# Editing a nanobody against a Robinsoniella DNA ligase

The target is DNA ligase (ATP) from Robinsoniella, possibly a single domain of it: MANEEYIVTGYIYKVRNIYSLVLGRYRNGRLLYKGHITLGVSAGVIKTLVPTGRNPFSILPKGNENAIWVAHQVCTVEYIPNTKGAMRQPVFKGMRLDVYPEEVEE

The starting binder is a nanobody (VHH), numbered sequentially like the target: EVQLVESGGGLVQAGESLRLSCAASGSIISDSIAGWYRQPPGKQREGVAAIFSDDVTNYAESVKGRFAISKANAKNTVYLQMNSLRPEDTAVYYCKVVTPTKNYWGQGTQVTVSS

Here is the predicted structure of the unmutated complex.
Amino acid sequence: MANEEYIVTGYIYKVRNIYSLVLGRYRNGRLLYKGHITLGVSAGVIKTLVPTGRNPFSILPKGNENAIWVAHQVCTVEYIPNTKGAMRQPVFKGMRLDVYPEEVEE
Amino acid sequence: EVQLVESGGGLVQAGESLRLSCAASGSIISDSIAGWYRQPPGKQREGVAAIFSDDVTNYAESVKGRFAISKANAKNTVYLQMNSLRPEDTAVYYCKVVTPTKNYWGQGTQVTVSS
């Protein structure tokens, strides 16, 4: 199991109080889209997020047309490492208030 | 197609109150996340307040304690009570309603706070 830090940039309201977080990481000062995570995300976490109303990515990533963009925070994701580039079975493990979003790099 | 119409904006003096309303043309408020955003002159739009389907609320730090978001599901309406207004609250205020399938925006209502 790997535990990695990701930037929470927004969320998506899926159905019946089910939410996904929109993840990102920096590379050379540019914010990269890192997909969604749903498992382990509670409504309680969502309700702590402060909306900004502004897409932080240079191009709106596909599948995020209904995203609610938020002030950036950091979370931990647990996943099964696989061949390079993909997270298998990612699970949200909690917010990291002790980590600045600008420090979360590829 | 659902439309959102804001009302209640206007010109007031610092320290006064205003109440904004956002009426939805369909029954979407009860299953939604509703919110208010504002765009001050020459600045980017910013979030002000949100209310979830179970009535939990959150607020931007700059308005906490002065503004209150509420809703009336039976009237398909979201409200923003703005107390102790300051000149820096001057902005166009937008209502937003988020459902699992679509986000809706109002066209905005101007609030101007003079000293």

All structures and binding effects here are model predictions, and none is an experimental finding.

## CDR1 and CDR3 around target Y13 and N66

Problem, round 1. Does binding get better or worse with S32A/N103P, in CDR1 and CDR3?

Solution. Better, the model predicts. Binder position 32 only grazes target Y13 as either serine or alanine. Proline at 103 still rests against target N66 but cannot make the asparagine's hydrogen bond to its backbone, and a backbone bond to N66 shifts from binder T101 to T99. Proline may steady the loop, though neither edit is tested alone. Both enter the running best.

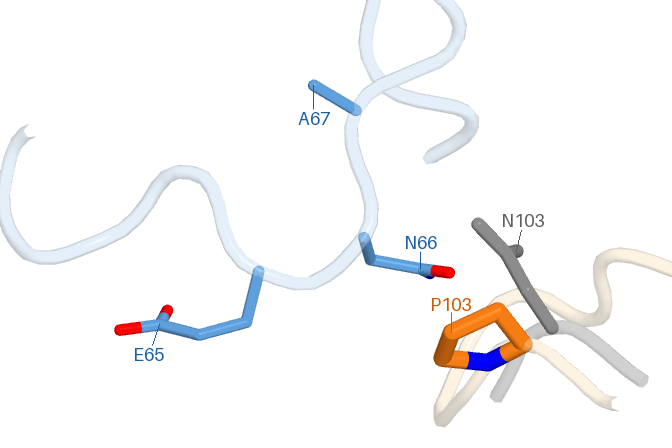
N103P beside target E65, N66 and A67, with the old side chain gray, the new one orange and target residues blue. These views use one predicted model apiece and draw its polar contacts as dashes; some don't hold up in repeat predictions, and the text doesn't count them.

Problem, round 2. Does A32Y, in CDR1, leave affinity intact?

Solution. No, predicted affinity drops sharply. The alanine only brushes target Y13, and with tyrosine the model finds no reliable binding arrangement. A large ring may not fit where serine and alanine do. A32 stays.

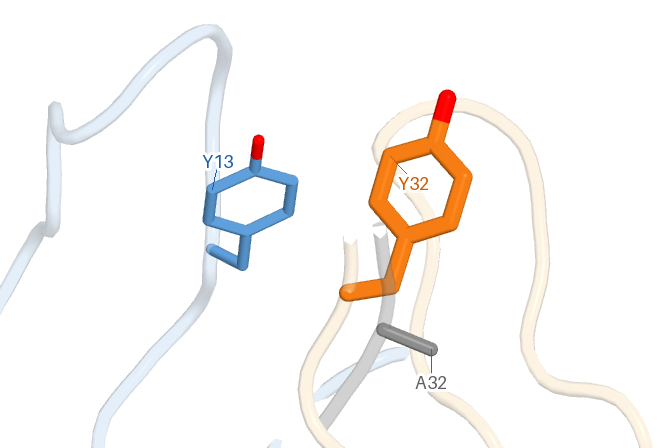
A32Y with target Y13.

Problem, round 3. Consider I33L, in CDR1. Does it raise, lower or preserve binding?

Solution. It greatly lowers predicted binding. The isoleucine nestles against target Y11, Y13 and I68, whereas the leucine variant cannot be placed with confidence. The two are equally large and similarly greasy, so this patch probably depends on where the side chain branches. I33 stays.

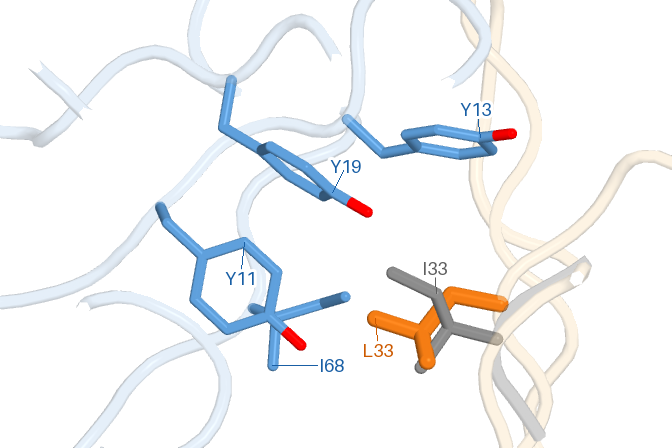
I33L with target Y11, Y13, Y19 and I68.

Problem, round 4. Would the CDR3 variant P100S/K102R lose grip on the target?

Solution. Yes, its grip is expected to loosen. Binder P100 lies against target Y13, K14 and V15, and serine trades that for a backbone hydrogen bond to target N66. Position 102 only skims N66 either way. Binder F52 gains contact with target Y19, while binder D31 loses its backbone bond to Y13. Lost packing is a plausible cause, but the edits are not separated. Both are dropped.

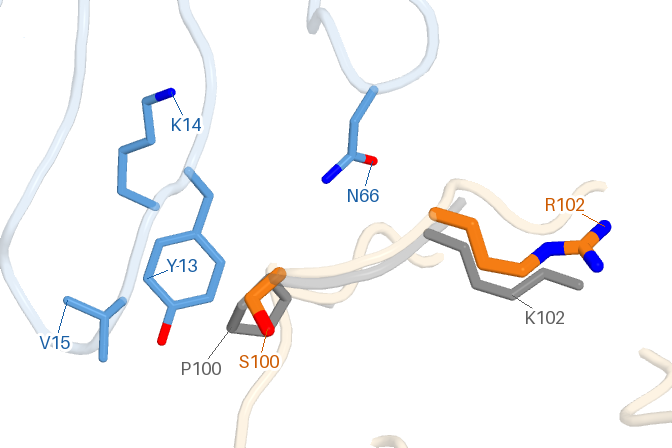
P100S/K102R with target Y13, K14, V15 and N66.

Problem, round 5. What does S30T, in CDR1, do to binding?

Solution. It leaves predicted binding essentially unchanged. Neither side chain makes lasting contact with the target, so the added methyl probably has nothing to act on. S30 stays.

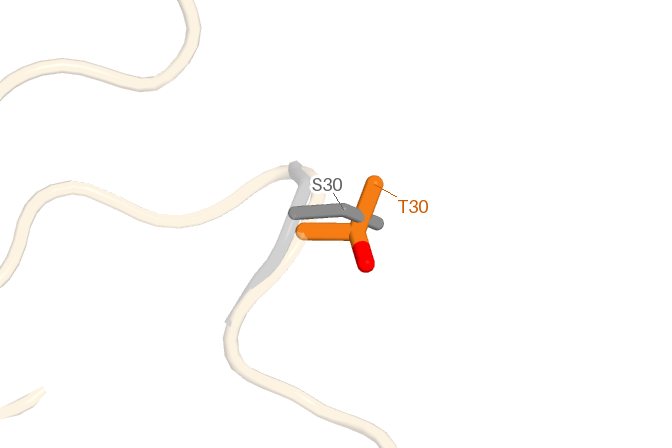
S30T, with no target residue near enough to draw.

## The target's K47 helix and the CDR3 contacts

Problem, round 6. Is the interaction likely to be reinforced by V56D, in CDR2?

Solution. Yes, the model has it reinforced. Valine simply leans on target K47, while aspartate keeps that contact and adds a salt bridge, joining binder D54 at the lysine. This charge pairing likely explains the gain, although other contacts move too. Binder S53 gains a hydrogen bond to target Y13 as D31 loses its backbone one, binder V98 meets target N66, and binder F52 leaves target Y11. The backbone of binder G47 also switches partners from target T52 to P51. V56D joins the running best.

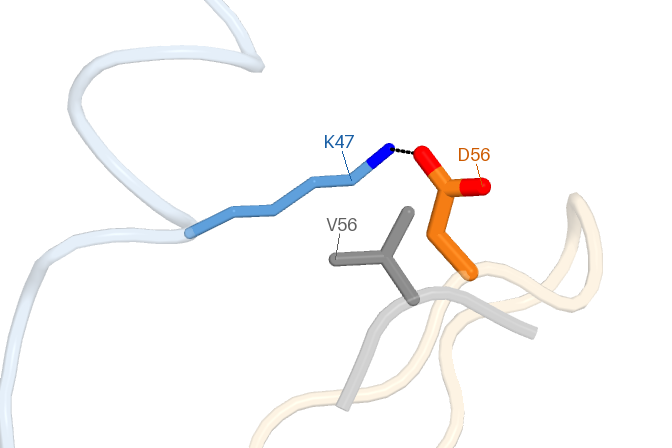
V56D with target K47.

Problem, round 7. Does binding get better or worse with F52Q, in CDR2?

Solution. Much worse, most likely. The phenylalanine covers target I46 and K47, and with glutamine no dependable complex emerges. A flexible polar chain is probably a poor substitute for a flat ring against these hydrocarbon surfaces. F52 stays.

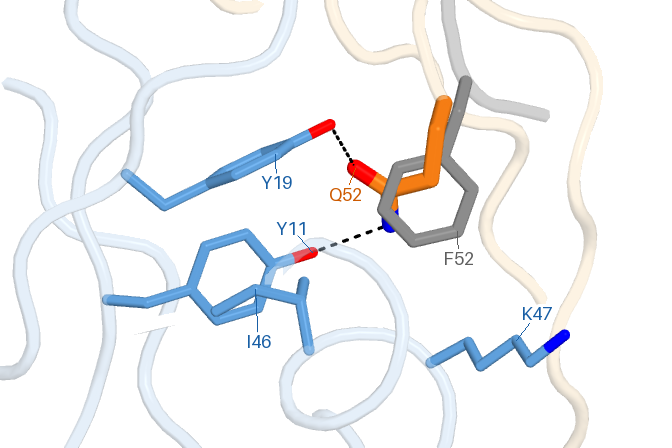
F52Q with target Y11, Y19, I46 and K47.

Problem, round 8. Does P100Y, in CDR3, leave affinity intact?

Solution. Yes, predicted affinity is about the same. Tyrosine keeps proline's contacts with target Y13, K14 and N66, extends to V15 and R16, and hydrogen-bonds to the R16 backbone. Binder D31 gains a salt bridge to target R16 but loses its hydrogen bond to Y13. Either ring seems to serve here, and the wider footprint brings no net benefit. P100 stays.

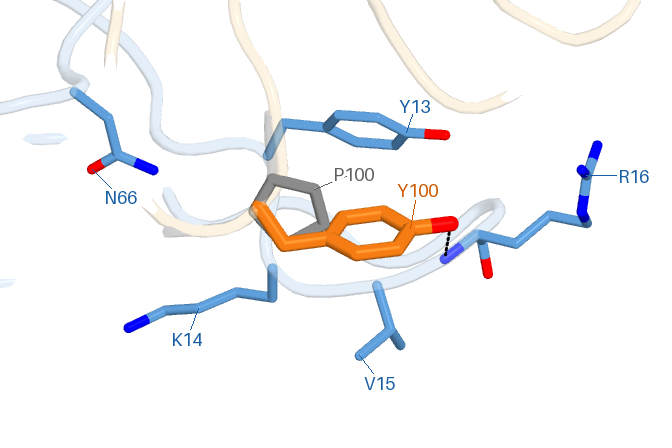
P100Y with target Y13, K14, V15, R16 and N66.

Problem, round 9. Consider F52E, in CDR2. Does it raise, lower or preserve binding?

Solution. It lowers predicted binding severely. The ring's contact with target I46 and K47 gives way to an uncertain placement of the binder. An acid suits the lysine from position 56, but position 52 apparently needs a side chain that covers the helix. F52 stays.

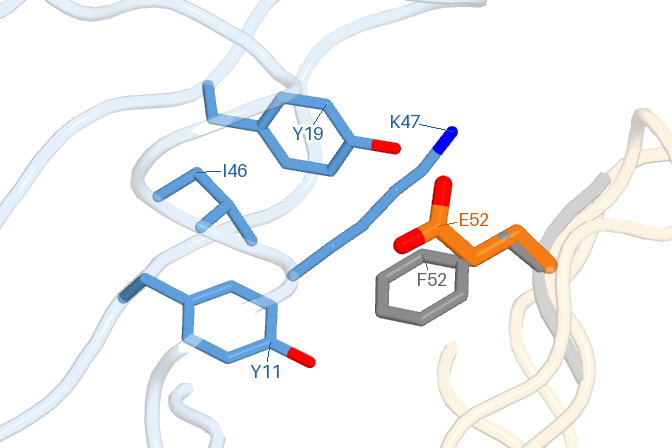
F52E, laid onto the earlier design's pose, with target Y11, Y19, I46 and K47.

Problem, round 10. Would the CDR3 variant T99V lose grip on the target?

Solution. Yes, its modelled grip loosens. Both residues make the same backbone hydrogen bond to target N66, so the differences lie elsewhere. Binder S53 loses its bond to target Y13, binder D31 now bonds to Y13 through its backbone instead of its side chain, and binder V98 slips off N66. Valine resembles threonine without the hydroxyl, which may help position the loop. T99 stays.

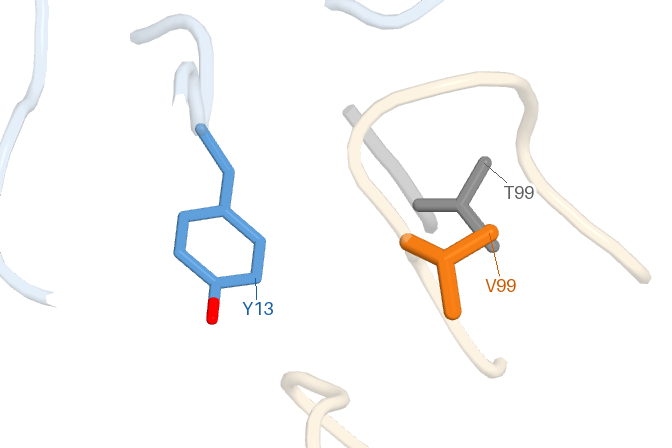
T99V with target Y13.

Problem, round 11. What does D54G/P103I, in CDR2 and CDR3, do to binding?

Solution. It badly impairs predicted binding. The edits remove the aspartate that pairs with target K47 and the proline that rests on target E65 and N66, and the model cannot settle on a complex. Lost charge pairing or altered loop shapes could be responsible, and this round cannot divide the blame. Both edits are dropped.

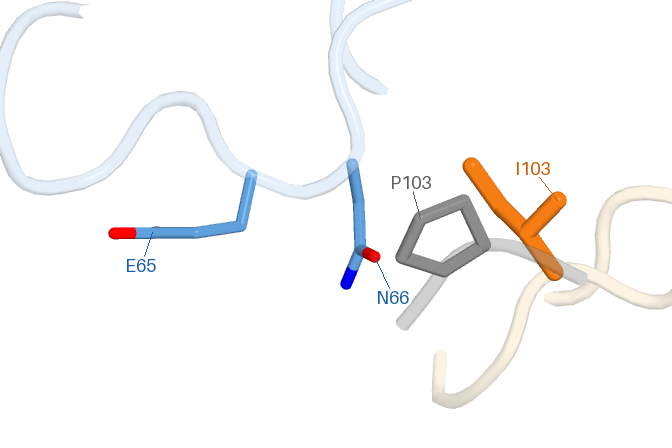
P103I with target E65 and N66.

Problem, round 12. Is the interaction likely to be reinforced by D54R, in CDR2?

Solution. No, it is predicted to be strongly undermined. The salt bridge to target K47 disappears, and the new arginine lies against target N17 instead. A hydrogen bond gained between binder Q44 and target R54 does not compensate. Together with round 11, this suggests that the lysine favors a negative partner here. D54 stays.

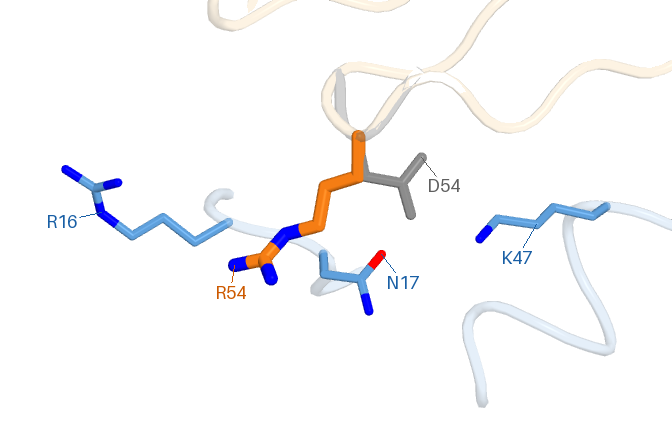
D54R with target R16, N17 and K47.

Problem, round 13. Does binding get better or worse with D31E/F52I, in CDR1 and CDR2?

Solution. Far worse, the model predicts. Binder D31 touches and hydrogen-bonds to target Y13, and binder F52 covers target I46 and K47, but the variant has no trustworthy placement. Every replacement tried at 52 lacks the aromatic ring, so hydrophobicity alone may be insufficient. The longer acid at 31 could also be at fault. Neither edit is kept.

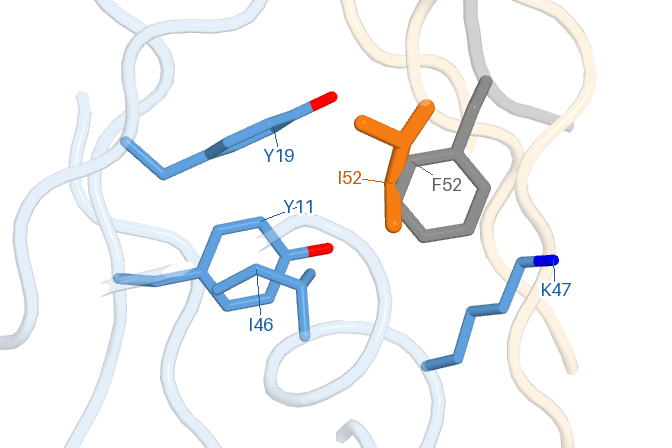
F52I with target Y11, Y19, I46 and K47.

## Target Y13 and the backbone near K47 and N66

Problem, round 14. Does D31N, in CDR1, leave affinity intact?

Solution. Yes, predicted affinity holds about level. Asparagine keeps the hydrogen bond to target Y13, though not the aspartate's packing against it. A short polar side chain seems sufficient, even without a charge. D31 stays.

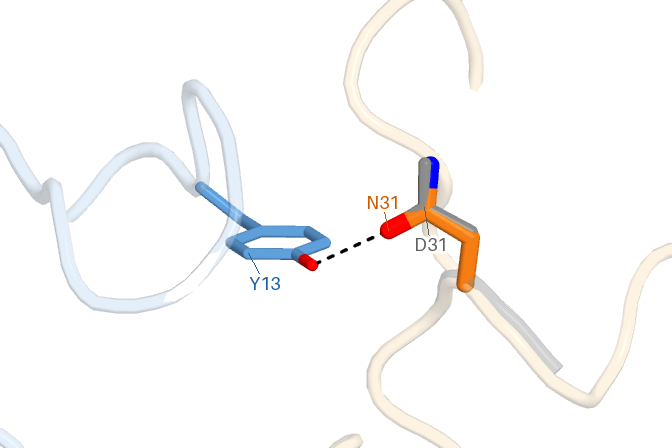
D31N with target Y13.

Problem, round 15. Consider N58Q, in CDR2. Does it raise, lower or preserve binding?

Solution. It roughly preserves predicted binding. The longer amide keeps the hydrogen bond to the backbone of target K47, reaches that of L49 and touches P51. Meanwhile binder S53 loses its bond to target Y13, which may offset those additions. N58 stays.

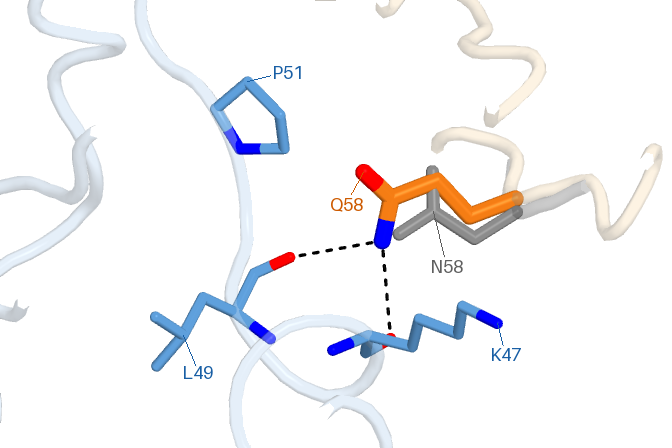
N58Q with target K47, L49 and P51.

Problem, round 16. Would the CDR3 variant P103L lose grip on the target?

Solution. No, its grip is expected to stay much the same. Leucine gives up target E65 but still touches N66, and its backbone bonds to N66, as does that of binder T101. Binder D31 gains a backbone bond to target Y13. Against this, binder S53, K96 and V98 lose their links to target Y13, A67 and N66, respectively. Proline is evidently not essential here, which cautions against crediting its rigidity for round 1. P103 stays.

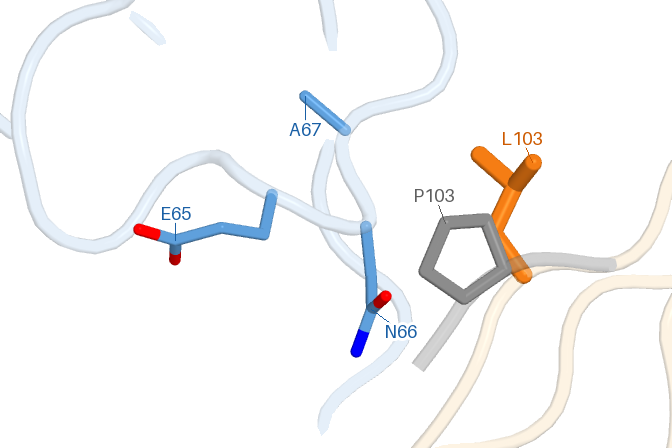
P103L with target E65, N66 and A67.

Problem, round 17. What does S53P/V98Y, in CDR2 and CDR3, do to binding?

Solution. It impairs predicted binding. Proline touches target Y13 but lacks the serine's hydrogen bond, and tyrosine keeps valine's contact with target I68 while losing N66. Binder D31 gains a backbone bond to Y13, but binder I33 leaves I68, and binder K96 and P100 lose their bonds to target A67 and N66. The bulky tyrosine may displace its neighbors, though neither edit is isolated. Both are dropped.

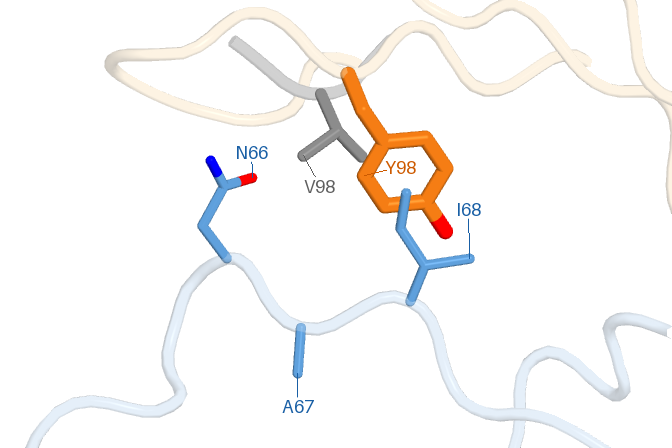
V98Y with target N66, A67 and I68.

Problem, round 18. Is the interaction likely to be reinforced by K96S, in CDR3?

Solution. Yes, the prediction is that it is reinforced. The lysine hydrogen-bonds to the backbone of target A67, whereas serine makes no persistent contact. Binder R45 also swaps its hydrogen bond to the target G53 backbone for packing against that residue. These contacts do not explain the gain, though confining a long, charged side chain may cost more than its bond returns. K96S joins the running best.

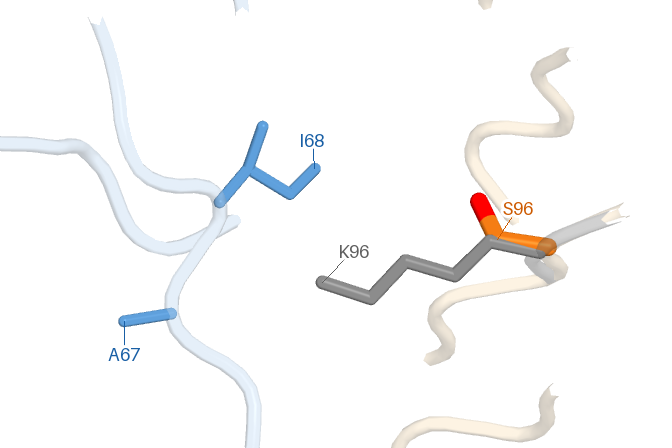
K96S with target A67 and I68.

## What this target wants from a binder

The best design overall carries S32A/V56D/K96S/N103P and is predicted to bind far better than the start, with a confidently modelled interface: EVQLVESGGGLVQAGESLRLSCAASGSIISDAIAGWYRQPPGKQREGVAAIFSDDDTNYAESVKGRFAISKANAKNTVYLQMNSLRPEDTAVYYCSVVTPTKPYWGQGTQVTVSS

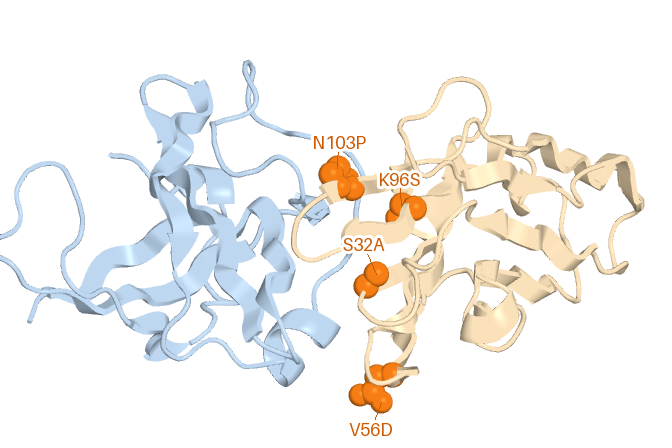
The whole final complex, with the target pale blue, the binder pale orange and the side chains that differ from the start as orange spheres.

At the target's I46 and K47 helix, the predictions favor an aromatic ring at binder position 52, with acids at 54 and 56 to pair with the lysine. Either asparagine or glutamine at 58 can bond to the nearby backbone. Polar replacements at 52 and a positive charge at 54 are best avoided.

Around target Y11, Y13 and I68, they favor isoleucine over leucine at binder position 33, a small residue at 32, and aspartate or asparagine at 31.

In CDR3, they favor threonine over valine at 99, proline or tyrosine at 100, proline or leucine at 103, and serine over lysine at 96. Binder S53 and V98 are worth keeping, although they are only tested together. Framework residues Y37, Q44, R45 and G47 meet the target loop from P51 to R54, but no round edits them, so their preferences are unknown.

Overall, the predictions favor close shape matching and well-placed charge, while extra contacts alone do not reliably improve a design.